# Nanobody design against a basic face of a Dictyostelium PH domain

A surface rich in lysine and arginine poses an awkward problem: its side chains are long, flexible and well hydrated, so a binder must replace the water it displaces while finding something firm to rest against. The site considered here, on the PH domain-containing protein DDB_G0287875 of Dictyostelium discoideum, presented such residues along beta strands, mixed with acidic and nonpolar ones.

Target sequence: SKGKSGWLLRKRPGRYDKLYSVSKADKYLRLYENEDTDNDPLYELSLENSIIELKQDLHLQLTLGNSERYIFTHESESEIVSWAQELQATMN

Starting nanobody (VHH): AVQLQASGGGFVQPGGSLRLSCAASGFTFSTYEMGWFRQAPGKEREFVSTISSSGSDIDYADSVKGRFTISRDNSKNTVYLQMNSLRAEDTATYYCARWDYRGDAFDIWGQGTQVTVSS

Structure prediction before any mutation:
């Protein structure tokens, strides 16, 4: 995988938080406040031993090795499908 | 059986403190975002606070910011609410609840614990 960058919506109670998301070959998903990735990410999520599931409602569930869960979506169906494929490929 | 058991309420004078606990059983607690709500007699249930599955993301109602602190201990399947600088208007039954992302709604509720703030 060559990696992927782009906006994702993270589901929280009563809202979605828009996060600029970056996946690279180091098997981390980094979530930034904006496109300025020179700043520290708000989150660094290790994909090692994680589970990635794209649900029928087009929400992407990422369950980390410690059982913590993040839920993402996107306005574009093709984009969230692409993210699911990218993250799965990175873990393989 | 999926259950939430809230405890720690009581009587306290204005300016006092209480710590509420909510013990969870019957589900994988560490993967769920949790919340606290309260309801005073004759009023609608109102949002107090939420905490993400990791504990890294927290929201508070404006009326409690700076006075209440939500936390969780995933090893004990427990969510907490530390309530400081209590006021008469904090008097309510406090409920903990589990959030379900699919409905964007809290689907499992505890029975509540009473907090009464009076001089």

All structures and outcomes were computed rather than measured by experiment. Numbering is sequential along each chain and follows no antibody scheme. Each design was made from the best design so far and compared with it.

## Around the target's K11 to R15 turn

The first design carried W99->V/D104->Y, both in CDR3. Binder W99 had lain against target K11, R12 and P13, while D104 had formed a salt bridge with target K11 and a hydrogen bond to the G14 backbone. After these substitutions, predicted affinity was far lower. The complex could not be modelled reliably. Losing the broad ring, the charge pair or both may have been responsible.

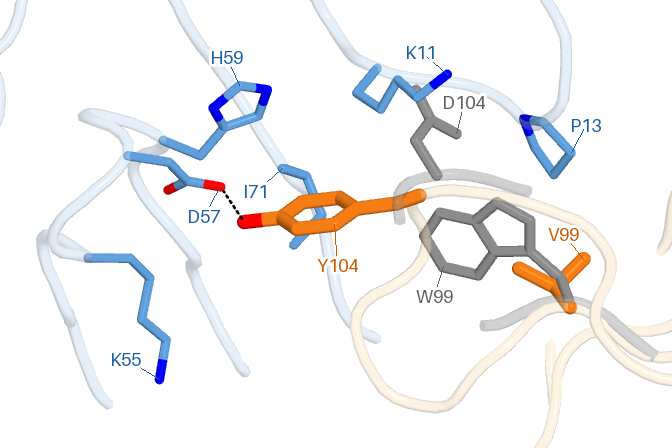
W99->V/D104->Y near target K11, P13, H59 and I71, with the old binder laid onto the new pose, old side chains in gray, new ones in orange and target residues in blue. Only one of the repeated predictions is pictured each time, with dashes for its possible hydrogen bonds; a bond that most other predictions lack is treated as absent in the text.

D59->A/W99->I replaced the same tryptophan along with a CDR2 aspartate that had paired with target R12 and R15. Predicted binding moved sharply downward, again without a trustworthy pose. Isoleucine is hydrophobic but lacks the flat face of tryptophan, and alanine cannot balance an arginine's charge, so either substitution could have contributed.

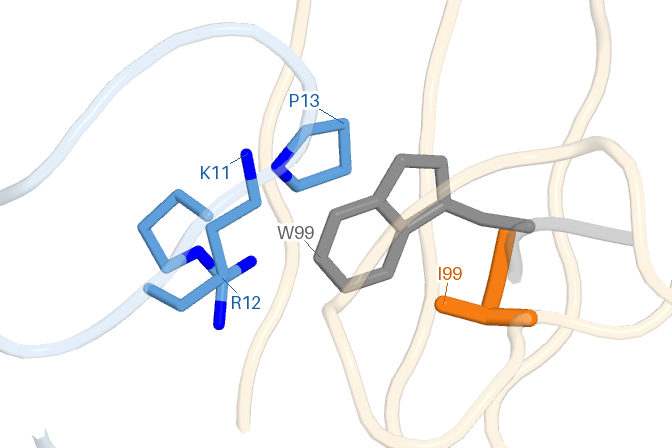
W99->I with target K11, R12 and P13.

## CDR1 and CDR3 across the target's strands

S30->K/T31->S altered CDR1, where S30 had only grazed target S67 and E68, and T31 had rested on target S67 and R69. The predicted affinity exceeded that of the starting design, and both substitutions were carried forward. K30 lay against target N66 and S67, and S31 hydrogen-bonded to the S67 backbone while still touching R69. These contacts may have outweighed a lost hydrogen bond from binder Y101 to target Q61, though neither substitution was tested alone.

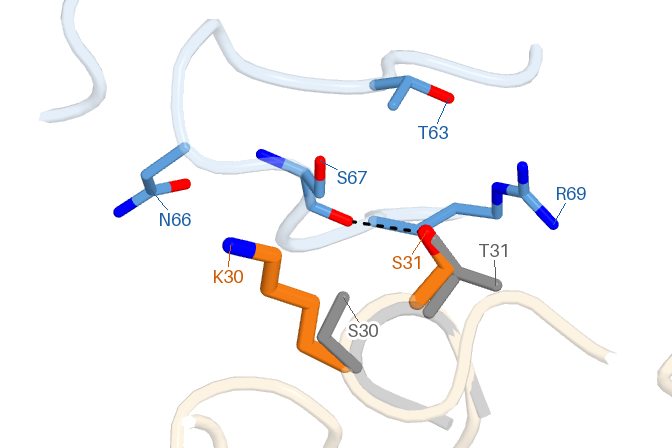
S30->K/T31->S with target T63, N66, S67 and R69.

S31->Y/D104->N replaced that backbone-bonded serine and the aspartate paired with target K11. In predicted binding, this variant was severely impaired. Y31 touched target T63, S67 and R69 but made no backbone hydrogen bond. N104 still reached target K11 and G14, without the salt bridge. New hydrogen bonds appeared elsewhere, but apparently did not make up for one or both of these polar losses.

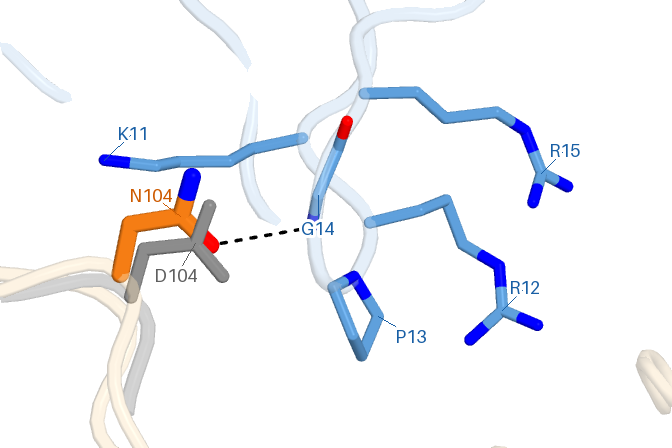
D104->N with target residues K11 through R15.

The binder was next changed by E33->I/Y101->T. E33 had paired with target R12 and touched P13, and Y101 had covered target H59 and I71. What followed was a large predicted impairment, with no dependable placement of the binder. A charge pair and an aromatic contact were removed together, so their costs could not be separated.

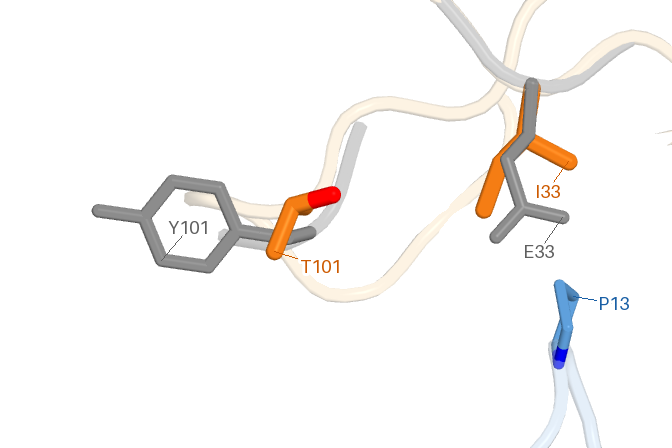
E33->I/Y101->T near target P13, with the old binder laid onto the new pose.

## CDR2 and its neighbours, facing target Y43 and E68

K30->S/S53->T removed the lysine lying on target N66 and S67 and added a methyl group to a serine bonded to the target R69 backbone. Assessed against the target, the variant showed a slight gain in predicted affinity and became the best design so far. S30 now hydrogen-bonded to the target N66 backbone. T53 kept the R69 bond and took over a contact with target E68 from binder S54. Small hydroxyl side chains seemed to suit this exposed backbone, and the lysine appeared dispensable.

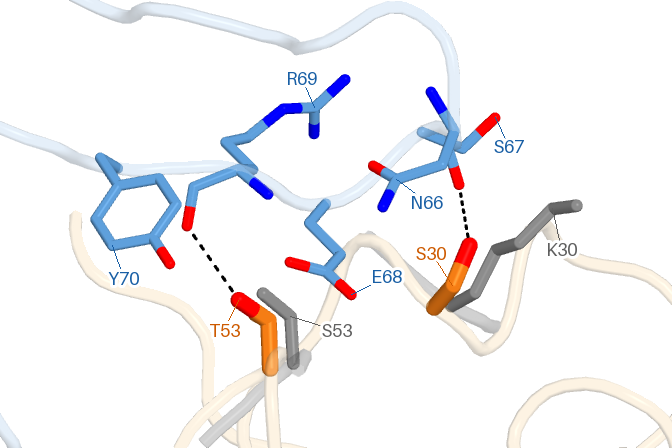
K30->S/S53->T with target residues N66 through Y70.

T53->S/S56->Y reversed the threonine, which had touched target E68 and R69, and enlarged a serine that had brushed target Y43. Afterwards, predicted affinity was slightly higher, and both substitutions were kept. S53 held the R69 backbone bond and binder S54 returned to target E68, but Y56 found no lasting partner. The contacts did not explain the gain.

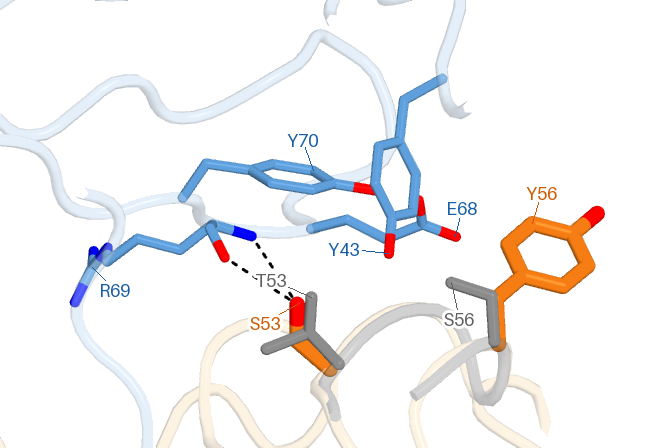
T53->S/S56->Y with target Y43, E68, R69 and Y70.

Y56->R/A105->Y changed two residues that had made no stable contact with the target. Predicted binding moved in neither direction to any clear extent, and the design was set aside. R56 hydrogen-bonded to the target L42 backbone and lay on Y43, while Y105 remained free. Binder R102 came close to target K55, and repulsion between them may have offset the new contacts.

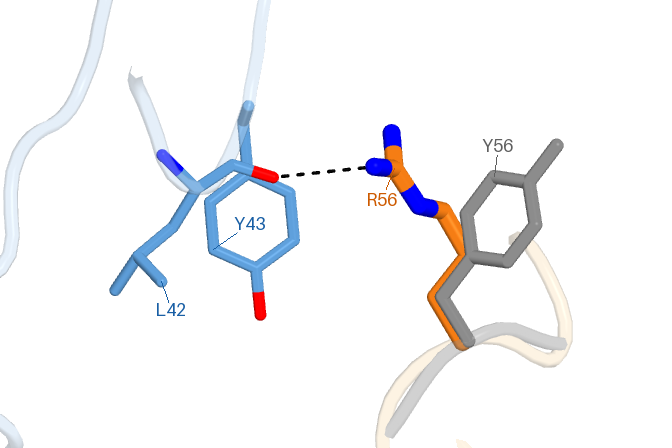
Y56->R with target L42 and Y43.

In S52->D/Y56->R/R102->P, all three old residues had been peripheral: S52 had skimmed target R10 and R12, Y56 had no regular partner, and R102 had just reached target D57. The predicted affinity slightly exceeded that of the best design so far, and all three substitutions were adopted. D52 formed a salt bridge with target R10 and a hydrogen bond to Y43, on which binder R56 also rested. Binder D57 shifted from target Y43 to R12. An extra carboxylate beside the target's arginines was a plausible source of the gain, but it was not isolated.

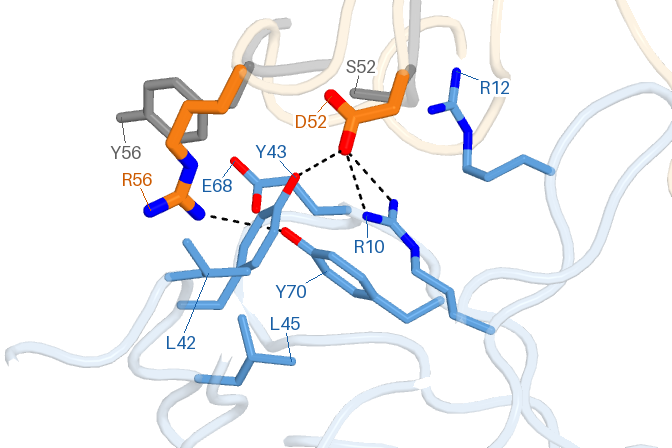
S52->D/Y56->R with target residues including R10, R12, L42 and Y43.

## The surroundings of target R12 and the CDR3 tip

E33->Q/P102->K/G103->N neutralized the glutamate paired with target R12 and changed two CDR3 residues that had stayed clear of the target. The variant showed a large loss in predicted affinity and yielded no reliable pose. Removal of the salt bridge and a change in the loop's shape were both possible causes, which this design alone could not distinguish.

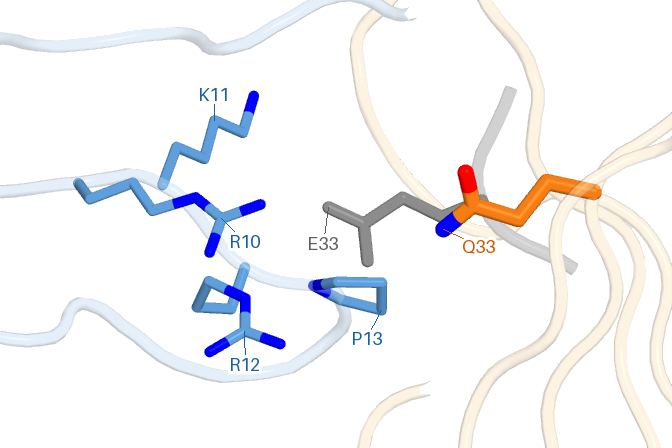
E33->Q with target R10, K11, R12 and P13.

T50->S/P102->R trimmed a threonine in light contact with target R12 and P13 and replaced the unengaged proline. After these substitutions, predicted affinity was about the same, and neither was kept. S50 only grazed target R12, R102 sat near the like charge of target K55, and binder Y101 lost a hydrogen bond to target D57. Neither substituted position appeared to contribute much direct contact here.

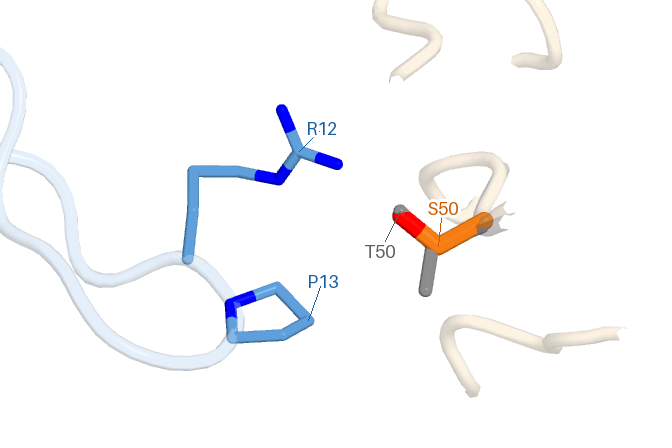
T50->S with target R12 and P13.

S30->N/Y32->V/D104->W changed two CDR1 residues in loose contact with the target's N66 to R69 stretch, plus the aspartate that held target K11 and G14. The predicted direction for binding was downward. N30 bonded to the target N66 backbone, V32 made no lasting contact, and W104 spread over target K11, H59 and I71. The added nonpolar contact probably did not replace the aspartate's salt bridge and hydrogen bond, although the CDR1 substitutions may have shared in the loss.

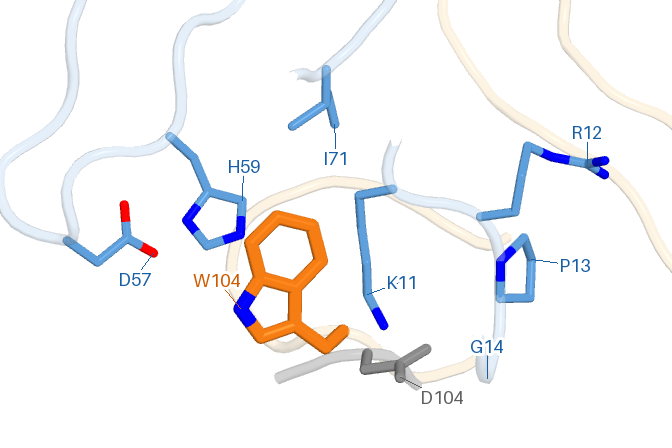
D104->W with target residues including K11, G14, H59 and I71.

E33->Q/P102->R/G103->N again replaced the glutamate paired with target R12 and the two free CDR3 residues. The predicted affinity slightly exceeded that of the best design so far, and the set was carried forward. Q33 hydrogen-bonded to target R12 and the K11 backbone, consistent with an amide's ability to both donate and accept. Binder T50 settled on target P13, while R102 and N103 made no steady contact.

This design differed from the much poorer E33->Q/P102->K/G103->N only in having arginine rather than lysine at 102. The missing salt bridge alone therefore could not account for that earlier result, and the contacts did not reveal why two similar residues fared so differently.

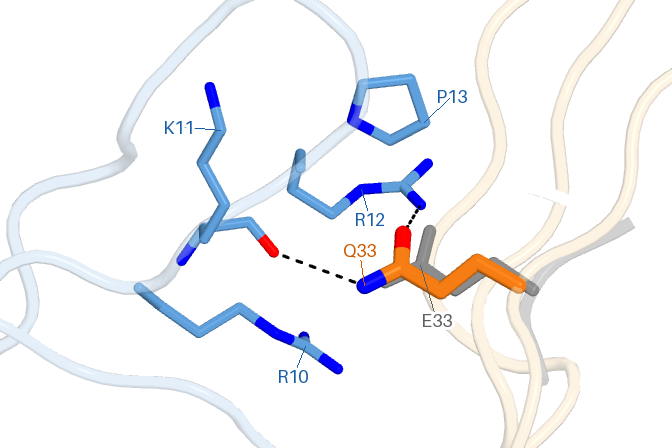
E33->Q beside target residues R10 through P13.

## The CDR3 aromatics and the CDR2 edge

W99->Y/Y101->W exchanged the aromatic residues that had covered target K11, R12 and P13 on one side and target H59 and I71 on the other. In predicted binding the variant was essentially unchanged, and it was not kept. Y99 retained target R12 and P13 but left K11, while W101 extended to target K55 and D57. Binder S31 lost its backbone-to-backbone bond with target S67. The gains and losses may have roughly cancelled.

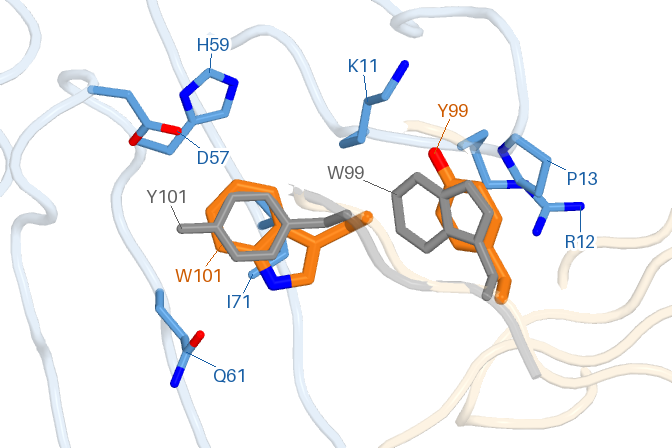
W99->Y/Y101->W with target residues including R12, P13, D57, H59 and I71.

The binder was then changed by W99->Y/Y101->W/N103->G, which replaced the rings on those same two patches and an asparagine with no target partner. No net effect on binding was predicted, and the best design so far stood. Y99 lay on target R12 and P13, W101 on target K55, H59 and I71, and G103 stayed free. The resemblance to the previous design suggested that the side chain at 103 mattered little in this setting.

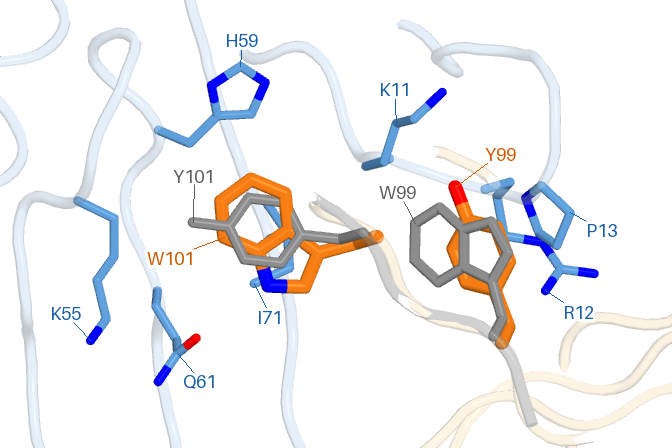
W99->Y/Y101->W with target residues including R12, P13, K55, H59 and I71.

R56->L was a single substitution of the CDR2 arginine that had bonded to the target L42 backbone and rested on Y43. The variant showed a large loss in predicted affinity, and no credible complex emerged. Leucine cannot make a side-chain hydrogen bond, but serine and tyrosine had been tolerated here with little or no contact. The lost contacts thus did not fully explain the result; leucine itself may have been unsuitable, or the arginine may have mattered more once its neighbours had changed.

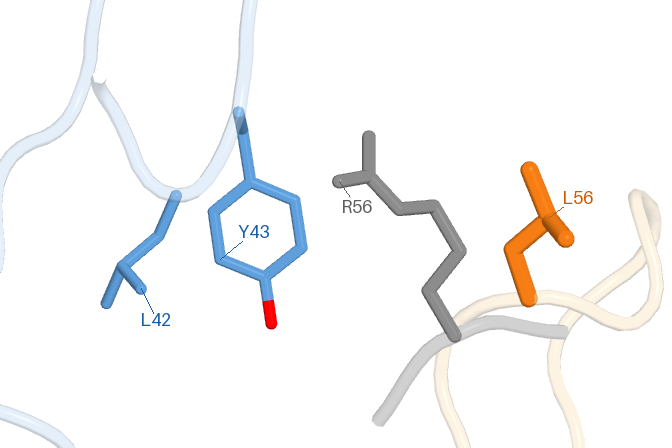
R56->L with target L42 and Y43.

S54->T/W99->Y/Y101->W combined the aromatic exchange over target P13 and I71 with a change to a serine that had lightly touched target Y43, E68 and Y70. After these substitutions, predicted affinity was lower. T54 pressed against target Y43 and Y70, and the hydrogen bond to Y43 passed from binder D52 to binder D57. Since the exchange alone had been neutral, T54 was the likely cause, perhaps because its methyl group crowded the polar network around target Y43.

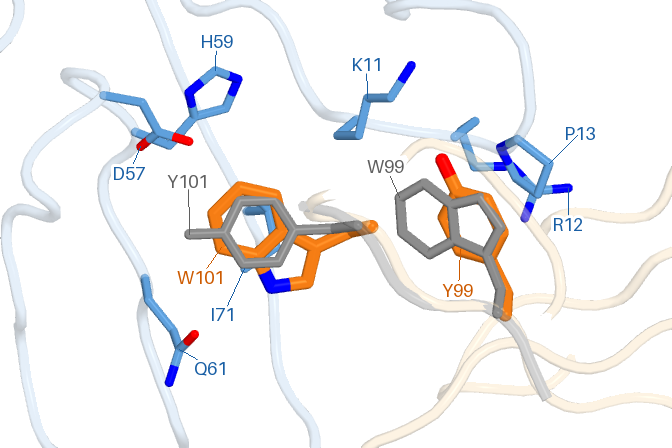
W99->Y/Y101->W with target residues including K11, P13, D57, H59 and I71.

Q33->M/W99->Y/Y101->W paired the same exchange with replacement of the glutamine bonded to target R12 and the K11 backbone. Predicted binding went steeply downward. M33 touched target R12 and P13 without hydrogen bonds, Y99 kept only target P13, and W101 gained a bond to target Q61. Binder R102 approached the like charges of target K55 and R69. Comparison with the exchange alone pointed to methionine, which probably left polar groups on the target unsatisfied.

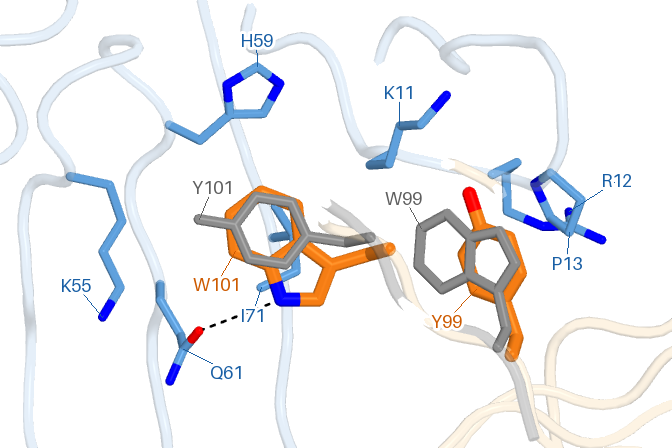
W99->Y/Y101->W with target residues including P13, K55, H59, Q61 and I71.

## The whole interface

The best design overall was the one produced by E33->Q/P102->R/G103->N. It differed from the start by T31->S/E33->Q/S52->D/S56->R/G103->N and was predicted to bind far better, with a confidently modelled interface.

Final sequence: AVQLQASGGGFVQPGGSLRLSCAASGFTFSSYQMGWFRQAPGKEREFVSTIDSSGRDIDYADSVKGRFTISRDNSKNTVYLQMNSLRAEDTATYYCARWDYRNDAFDIWGQGTQVTVSS

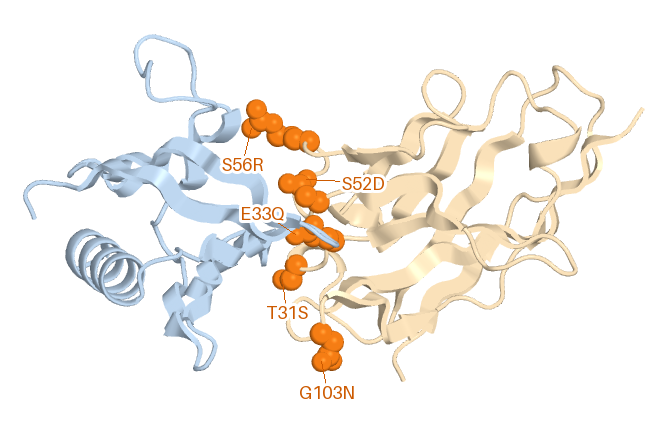
The final complex, with the target in pale blue, the binder in pale orange and the side chains that differ from the start as orange spheres.

The predictions favored a binder that met the target's positive charges with aspartates: D52, D57 and D59 facing target R10, R12 and R15, and D104 facing target K11. They also favored aromatic rings at binder 99, over target R12 and P13, and at binder 101, over target H59 and I71, where tryptophan and tyrosine could trade places. Binder 33 suited a polar partner for target R12, either glutamine or glutamate. Small hydroxyl residues at binder 31 and 53, and arginine at 56, reached exposed target backbone.

The predictions disfavored small aliphatic residues at binder 99, hydrophobic residues at 33, leucine at 56, threonine at 54 and removal of the aspartates at 59 or 104. Lysine at 102 also fared badly in the one setting tried. Most of these preferences came from combined substitutions, so they supported the overall pattern of acids, aromatic rings and backbone hydrogen bonds more firmly than any single position.